# Stepwise substitutions in a minibinder against a cyanobacterial protein

The target was a PEP-utilising enzyme mobile domain-containing protein from unclassified Cyanobacteriota.

Target sequence: MEGSILVMTQLGSTDGVEGPFILVVPYTDAGWAPLLARAKGLIAEVGGRLSHGAIIAREYGIPAVMDVTQATQRLHTGQWVRLDGQTGRVEVLDPPAP

Starting binder: GKVYVRFNKYRGSDDEDTRRLRAVAESEELLQELQNLLSSGNLTAKSIKSIVRRLAREYGIKDIEVVVFKEGKNFLVNLSVDGRPKARLNIIVN

A model of the two together, with the target as the first chain:
Amino acid sequence: MEGSILVMTQLGSTDGVEGPFILVVPYTDAGWAPLLARAKGLIAEVGGRLSHGAIIAREYGIPAVMDVTQATQRLHTGQWVRLDGQTGRVEVLDPPAP
Amino acid sequence: GKVYVRFNKYRGSDDEDTRRLRAVAESEELLQELQNLLSSGNLTAKSIKSIVRRLAREYGIKDIEVVVFKEGKNFLVNLSVDGRPKARLNIIVN
């Protein structure tokens, strides 16, 4: 699955973002659930198969990749990525030139 | 203020949808609508998404996905069709 990413290091406003996004976070908990309901995918630095984020992503039917070390540092809002929840792979696609 | 639009196609995107999106990006209609929104204080990620989706449909693109990110006064607009990235618009506000 491919899409634009939104990197959030803490829960906050998304007023400057419109459209479906893949959420990139350090971790998830119950407070993130409303935002996850808007996401088309999830990438998290911390959490395994039984983590809160993985369980919610499965319930919402969106692909998730957990345990992506330093994801919020290595990925940037607005990048296009390919995400495979089964293999746990995340690939940054070449962006258009500015 | 004044609005400028730059179009950057995704590498390898040479299909008709990409050509139609370039036509939208370079159209006077888009520029005028963005300029009107800026003048009325309504140039936002939401209004940009709405206008781009409408114009893309008018240019024959059915299933466009538009994602808008506000960056200071400027906006980054990612455009995908059928789940595939096609182009990026940079909307620059001076």

All structures and effects on binding described here were computed, not measured.

## Step 1: A45Y/V67Y/R88T

With A45Y/V67Y/R88T on the binder, predicted binding fell far below that of the starting design. Binder Ala45, in helix 3, had rested against target Glu18, Val67 in strand 2 against target Ser4 and Pro20, and Arg88 in strand 4 had hydrogen-bonded to the target's Gly78 backbone. The variant could not be placed reliably. Bulky tyrosines may have crowded the interface, and threonine was probably too short to replace arginine.

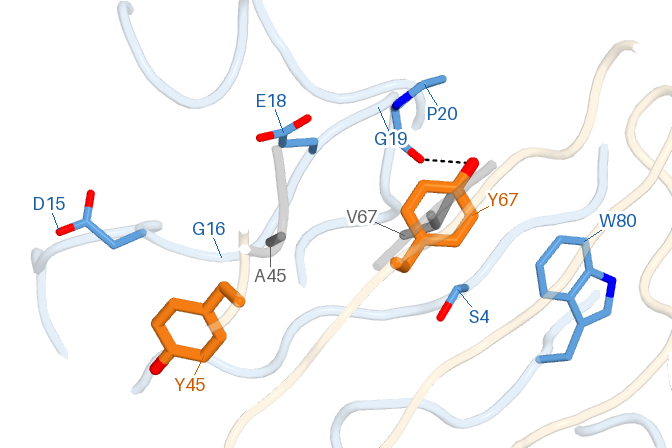
V67Y and A45Y near target Ser4, Glu18 and Pro20, with old side chains gray, new ones orange and target residues blue. Each close-up shows one of several predicted models, with close polar atoms joined by dashes; a bond that most other predictions lack is treated as absent in the text.

## Step 2: V68T/F69H/A87E

V68T/F69H/A87E was predicted to be far worse than the starting design. In strand 2, binder Val68 had made a backbone hydrogen bond with target Glu18, while Phe69 lay against target Ser4, Ile5, Val17, Thr77 and Gly78. Binder Ala87, in strand 4, only grazed target Trp80. No dependable complex emerged. Polar histidine may have suited Phe69's partly hydrophobic site poorly, though its effect was not isolated.

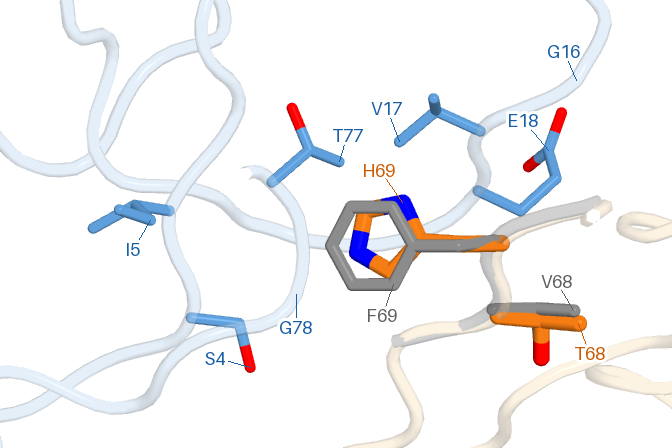
F69H and V68T overlaid on the earlier complex, near target Ile5, Val17 and Glu18.

## Step 3: N8R/L76G/A87P

Versus the starting design, N8R/L76G/A87P was expected to bind far worse. Binder Asn8, in strand 1, had no lasting target contact, and Leu76 (strand 3) and Ala87 only brushed target Gly78 and Trp80, respectively. Such light contacts did not explain why the variant's placement became uncertain. Flexible glycine and proline, which lacks a backbone NH, both tend to destabilize strands, so the binder's own sheet may have suffered.

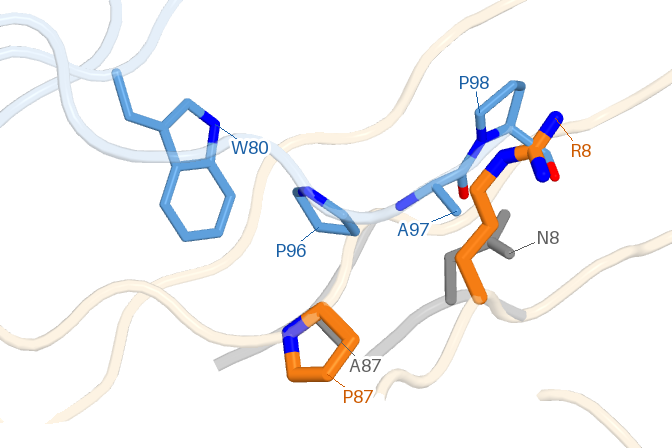
N8R and A87P superimposed on the earlier complex, near target Trp80 and Pro96 to Pro98.

## Step 4: R11P/V67N

If tested, R11P/V67N would be expected to finish far behind the starting design. Binder Arg11, a loop residue, had no consistent target partner, whereas Val67 sat against target Ser4 and Pro20. The prediction settled on no clear arrangement. Asparagine lacks the branching next to the backbone that suits valine to strands, and proline may have distorted the loop.

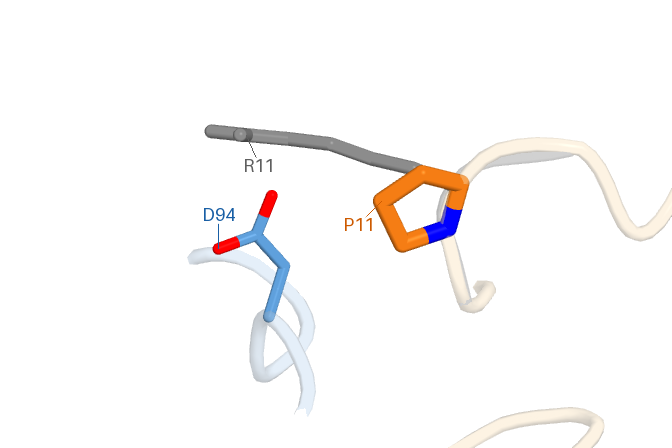
R11P overlaid on the earlier complex, near target Asp94.

## Step 5: Y10P/V67P/F69L

Y10P/V67P/F69L sent predicted binding far below the starting level. Binder Tyr10 had reached from its loop to target Trp80, Leu93 and Asp94, and Val67 and Phe69 had flanked the backbone link to target Glu18. The variant had no trustworthy fit. Two aromatic rings were removed at once, and proline probably disturbed strand 2 just where it paired with the target.

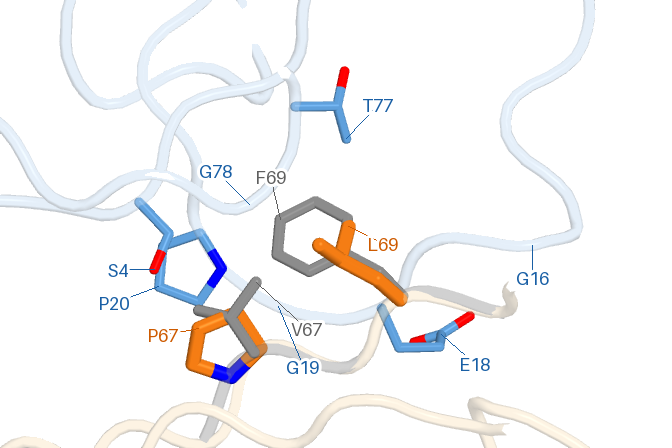
F69L and V67P laid over the earlier complex, near target Ser4, Pro20 and Thr77.

## Step 6: R11Y/V68I

The prediction for R11Y/V68I was far worse than for the starting design, and it gave no reliable complex. Binder Arg11 had made no regular target contact, and Val68 had bonded to target Glu18 through its backbone, which isoleucine could also do. The old contacts therefore left this result unexplained.

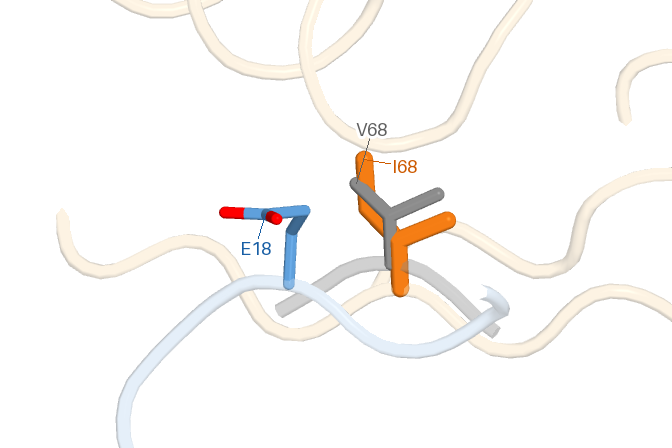
V68I superimposed on the earlier complex, beside target Glu18.

## Step 7: Y10W/A45M

Compared with the starting design, Y10W/A45M was predicted to bind worse. Binder Trp10 kept tyrosine's partners, added target Pro95 and hydrogen-bonded to the target's Leu93 backbone. Binder Met45 extended beyond target Glu18 to Gly16 and Val17.

Elsewhere, binder Lys49 gained a salt bridge with target Glu18 but left Gly19, binder Lys70 stopped packing against target Gly16, and binder Ser80 replaced Asn78 against target Trp80. The larger side chains may have gained their contacts by shifting the rest of the interface.

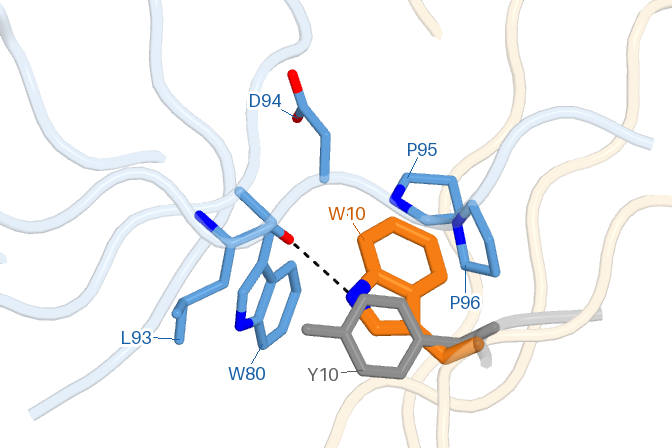
Y10W among target Trp80, Leu93, Asp94 and Pro95.

## Step 8: Y10F/A45M/A87I

In a test, Y10F/A45M/A87I would be expected to trail the starting design by a wide margin. Binder position 10 lost its hydroxyl near target Trp80, Leu93 and Asp94, while larger groups replaced the alanines near target Glu18 and Trp80. This time the binder could not be positioned with confidence. Since step 7 also contained A45M, the difference presumably came from Phe10, Ile87 or both.

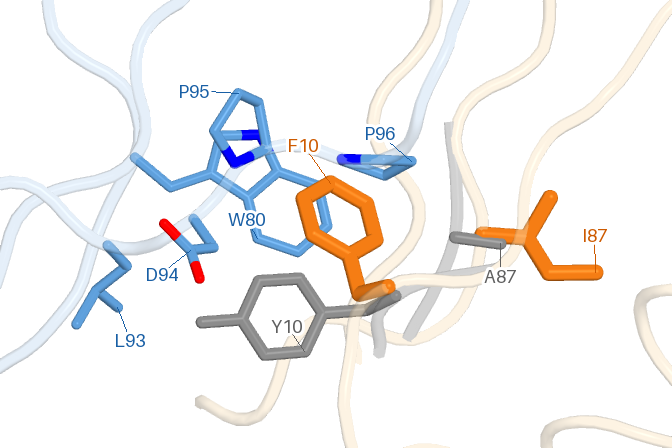
Y10F and A87I overlaid on the earlier complex, near target Trp80, Leu93 and Asp94.

## Step 9: K9I/F69M

K9I/F69M lowered predicted binding relative to the starting design. In strand 1, binder Ile9 formed a backbone hydrogen bond with target Ala97, where lysine had no lasting contact. Binder Met69 kept most of phenylalanine's partners, reaching target Leu6 but losing Gly78. The salt bridge from binder Glu65 to target Lys40 also disappeared, as did binder Lys49's contact with target Gly19. A flexible methionine may have seated strand 2 less well than a flat ring.

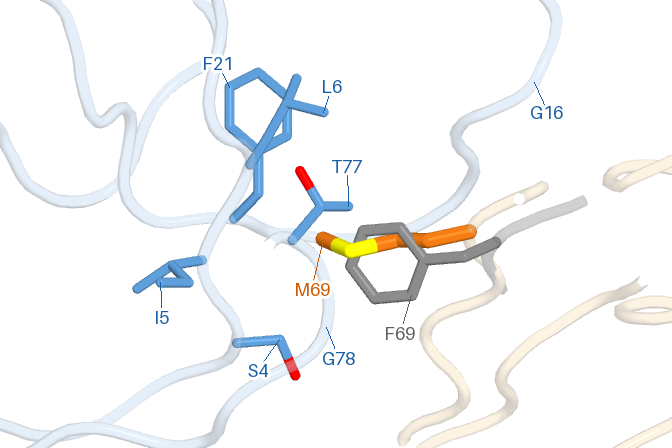
F69M among target Ser4, Ile5, Leu6, Thr77 and Gly78.

## Step 10: G1Q/K49R

G1Q/K49R was predicted to be better than the starting design and became the best design so far. The binder's first residue had no stable target contact before or after. In helix 3, binder Arg49 lay against target Glu18 and Gly19, as lysine had. The partners were unchanged and so did not explain the gain, although arginine's flat tip may have covered them better.

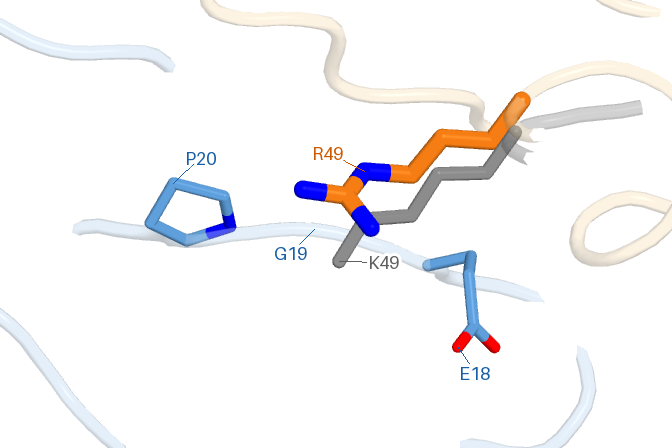
K49R beside target Glu18, Gly19 and Pro20.

## Step 11: N8R/R49F/P85I

Versus the best design so far, N8R/R49F/P85I was expected to bind better, and it was carried forward. Binder Asn8 had by then settled against target Pro95 and Pro98; arginine kept only Pro98. Binder Phe49 still covered target Glu18 and Gly19, and Ile85, in strand 4, retained proline's contact with target Trp80. Binder Leu76 closed onto target Gly78, while Tyr10 left Trp80.

Position 49 evidently needed no positive charge, perhaps because a ring can lie flat over glycine's exposed backbone. Isoleucine may also have suited strand 4 better than proline. N8R, also present in step 3, proved tolerable in this combination.

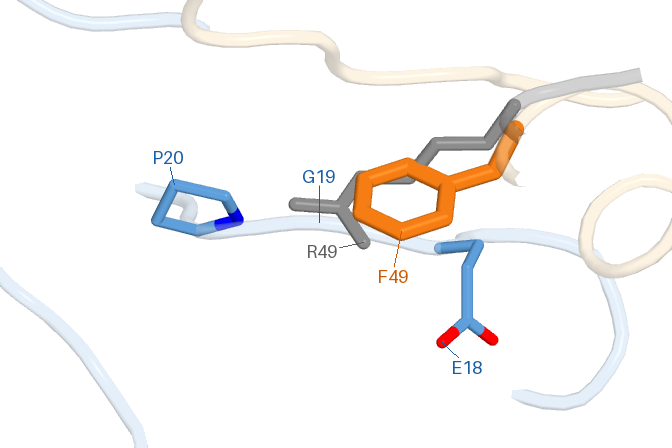
R49F next to target Glu18, Gly19 and Pro20.

## Step 12: E65K/V66I/S80Y

If tested, E65K/V66I/S80Y should, by prediction, land far behind the best design so far. In strand 2, binder Glu65 had contacted target Pro20 and formed a salt bridge with Lys40; lysine did neither. Binder Ile66, like valine, only skimmed target Glu18 to Pro20. In strand 3, binder Tyr80 kept serine's contact with target Trp80 and added hydrogen bonds to target Ser4, while binder Arg8 lost target Pro98. Putting a positive charge near Lys40 plausibly outweighed the new bonds.

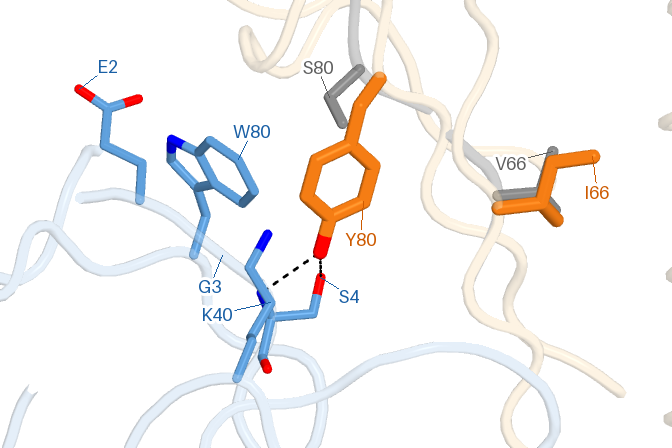
S80Y and V66I, with target Ser4, Lys40 and Trp80.

## Step 13: Y10I/K46N

Y10I/K46N left predicted binding far below that of the best design so far. Binder Tyr10 had lain along target Leu93, Asp94 and Pro95, and Lys46, in helix 3, against target Glu18. No convincing complex was obtained. The shorter side chains may have fallen short of these partners, and asparagine removed a positive charge beside the glutamate.

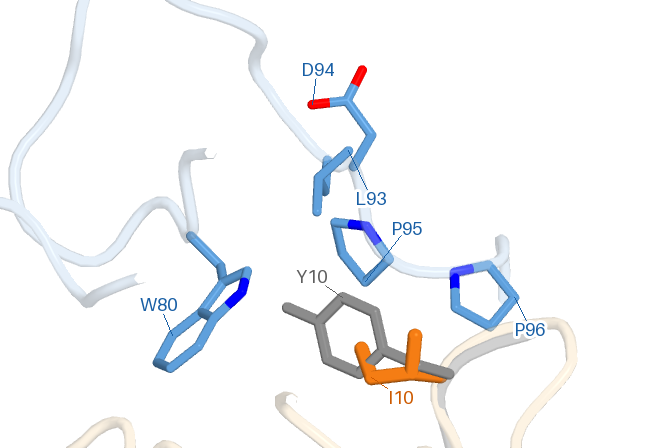
Y10I laid over the earlier complex, near target Leu93, Asp94 and Pro95.

## Step 14: F49I/V67D

F49I/V67D was predicted to be far worse than the best design so far. Binder Ile49 still touched target Glu18 but lost Gly19. Binder Asp67 hydrogen-bonded to target Ser4 but gave up valine's contacts with Gly19 and Pro20, while binder Ala45 gained contact with target Glu18. Both substituted residues thus withdrew from Gly19, and partly burying aspartate's charge may have added to the cost.

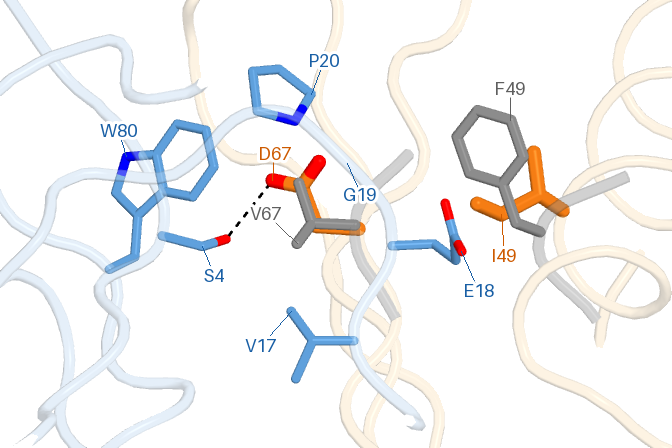
V67D and F49I around target Ser4, Glu18, Gly19 and Pro20.

## Step 15: R8Q/V67T

Against the best design so far, R8Q/V67T was expected to bind better, and both substitutions were kept. Binder Gln8 rested on target Pro95, whereas arginine had touched Pro98. Binder Thr67 stayed against target Ser4 and Gly19 and exchanged packing on Pro20 for a hydrogen bond to its backbone. Unlike tyrosine, asparagine, proline or aspartate, threonine preserves valine's small, branched shape, which probably let its hydroxyl fit. Neither substitution was examined alone.

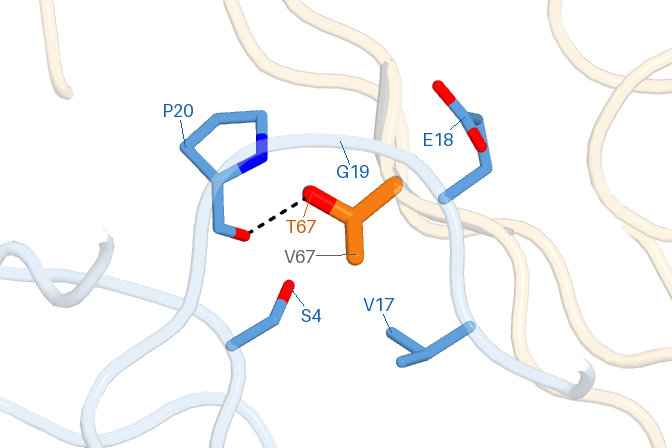
V67T beside target Ser4, Gly19 and Pro20.

## Step 16: Y4E/N42R

In a test, Y4E/N42R would be expected to come out about level with the best design so far, and it was not adopted. Neither binder position 4, in strand 1, nor position 42, in a loop, held a target contact before or after, which was consistent with the new charges making little difference.

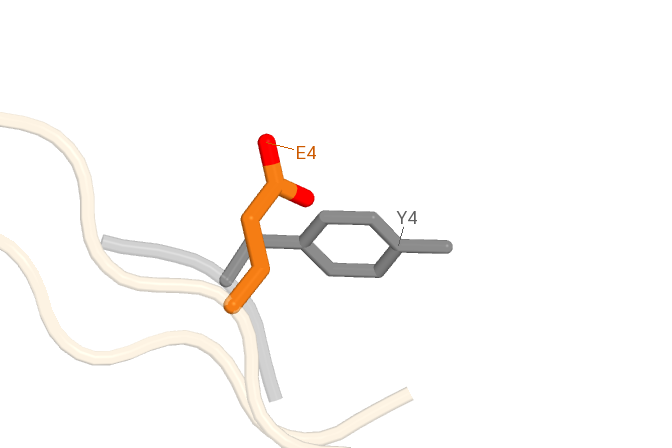
Y4E, with no target residue near enough to be drawn.

## The final design

The best design overall came from step 15 and carried G1Q/N8Q/K49F/V67T/P85I. Its interface was modelled with confidence, and it was predicted to bind far better than the starting design.

Final binder: QKVYVRFQKYRGSDDEDTRRLRAVAESEELLQELQNLLSSGNLTAKSIFSIVRRLAREYGIKDIEVTVFKEGKNFLVNLSVDGRIKARLNIIVN

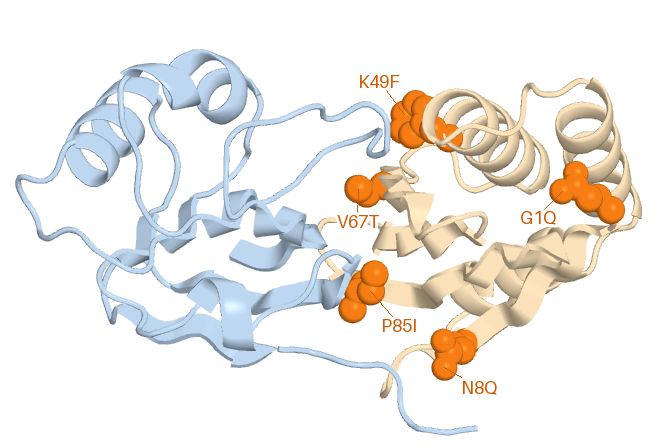
The final complex, with the target pale blue, the binder pale orange and side chains that differ from the start as orange spheres.

## What this target wants from a binder

The predictions favored an interface built on strand 2, with the backbones of binder Val68 and Lys70 bonded to target Glu18 and Gly16. Around them, the preferred side chains were phenylalanine at 69 against target Ile5, Leu6 and Val17, a small branched residue at 67, ideally threonine, and glutamate at 65 opposite target Lys40.

In helix 3, they favored alanine at 45, lysine at 46 beside target Glu18, and a broad, flat group such as phenylalanine at 49 over Gly19. Binder Asn78 and Arg88 supplied hydrogen bonds to the target's Gly78 backbone, Ser80 and Ile85 met target Trp80, and Gln8, Tyr10 and Arg11 lined the target's Asp94 to Pro96 stretch.

The predictions disfavored new prolines or glycine in strands, bulk or charge at 67, lysine at 65, larger residues at 45 or 87, and replacing Tyr10, Arg11, Val68 or Phe69. Because substitutions always came in groups, these preferences remained inferences, and extra contacts alone did not guarantee better predicted binding.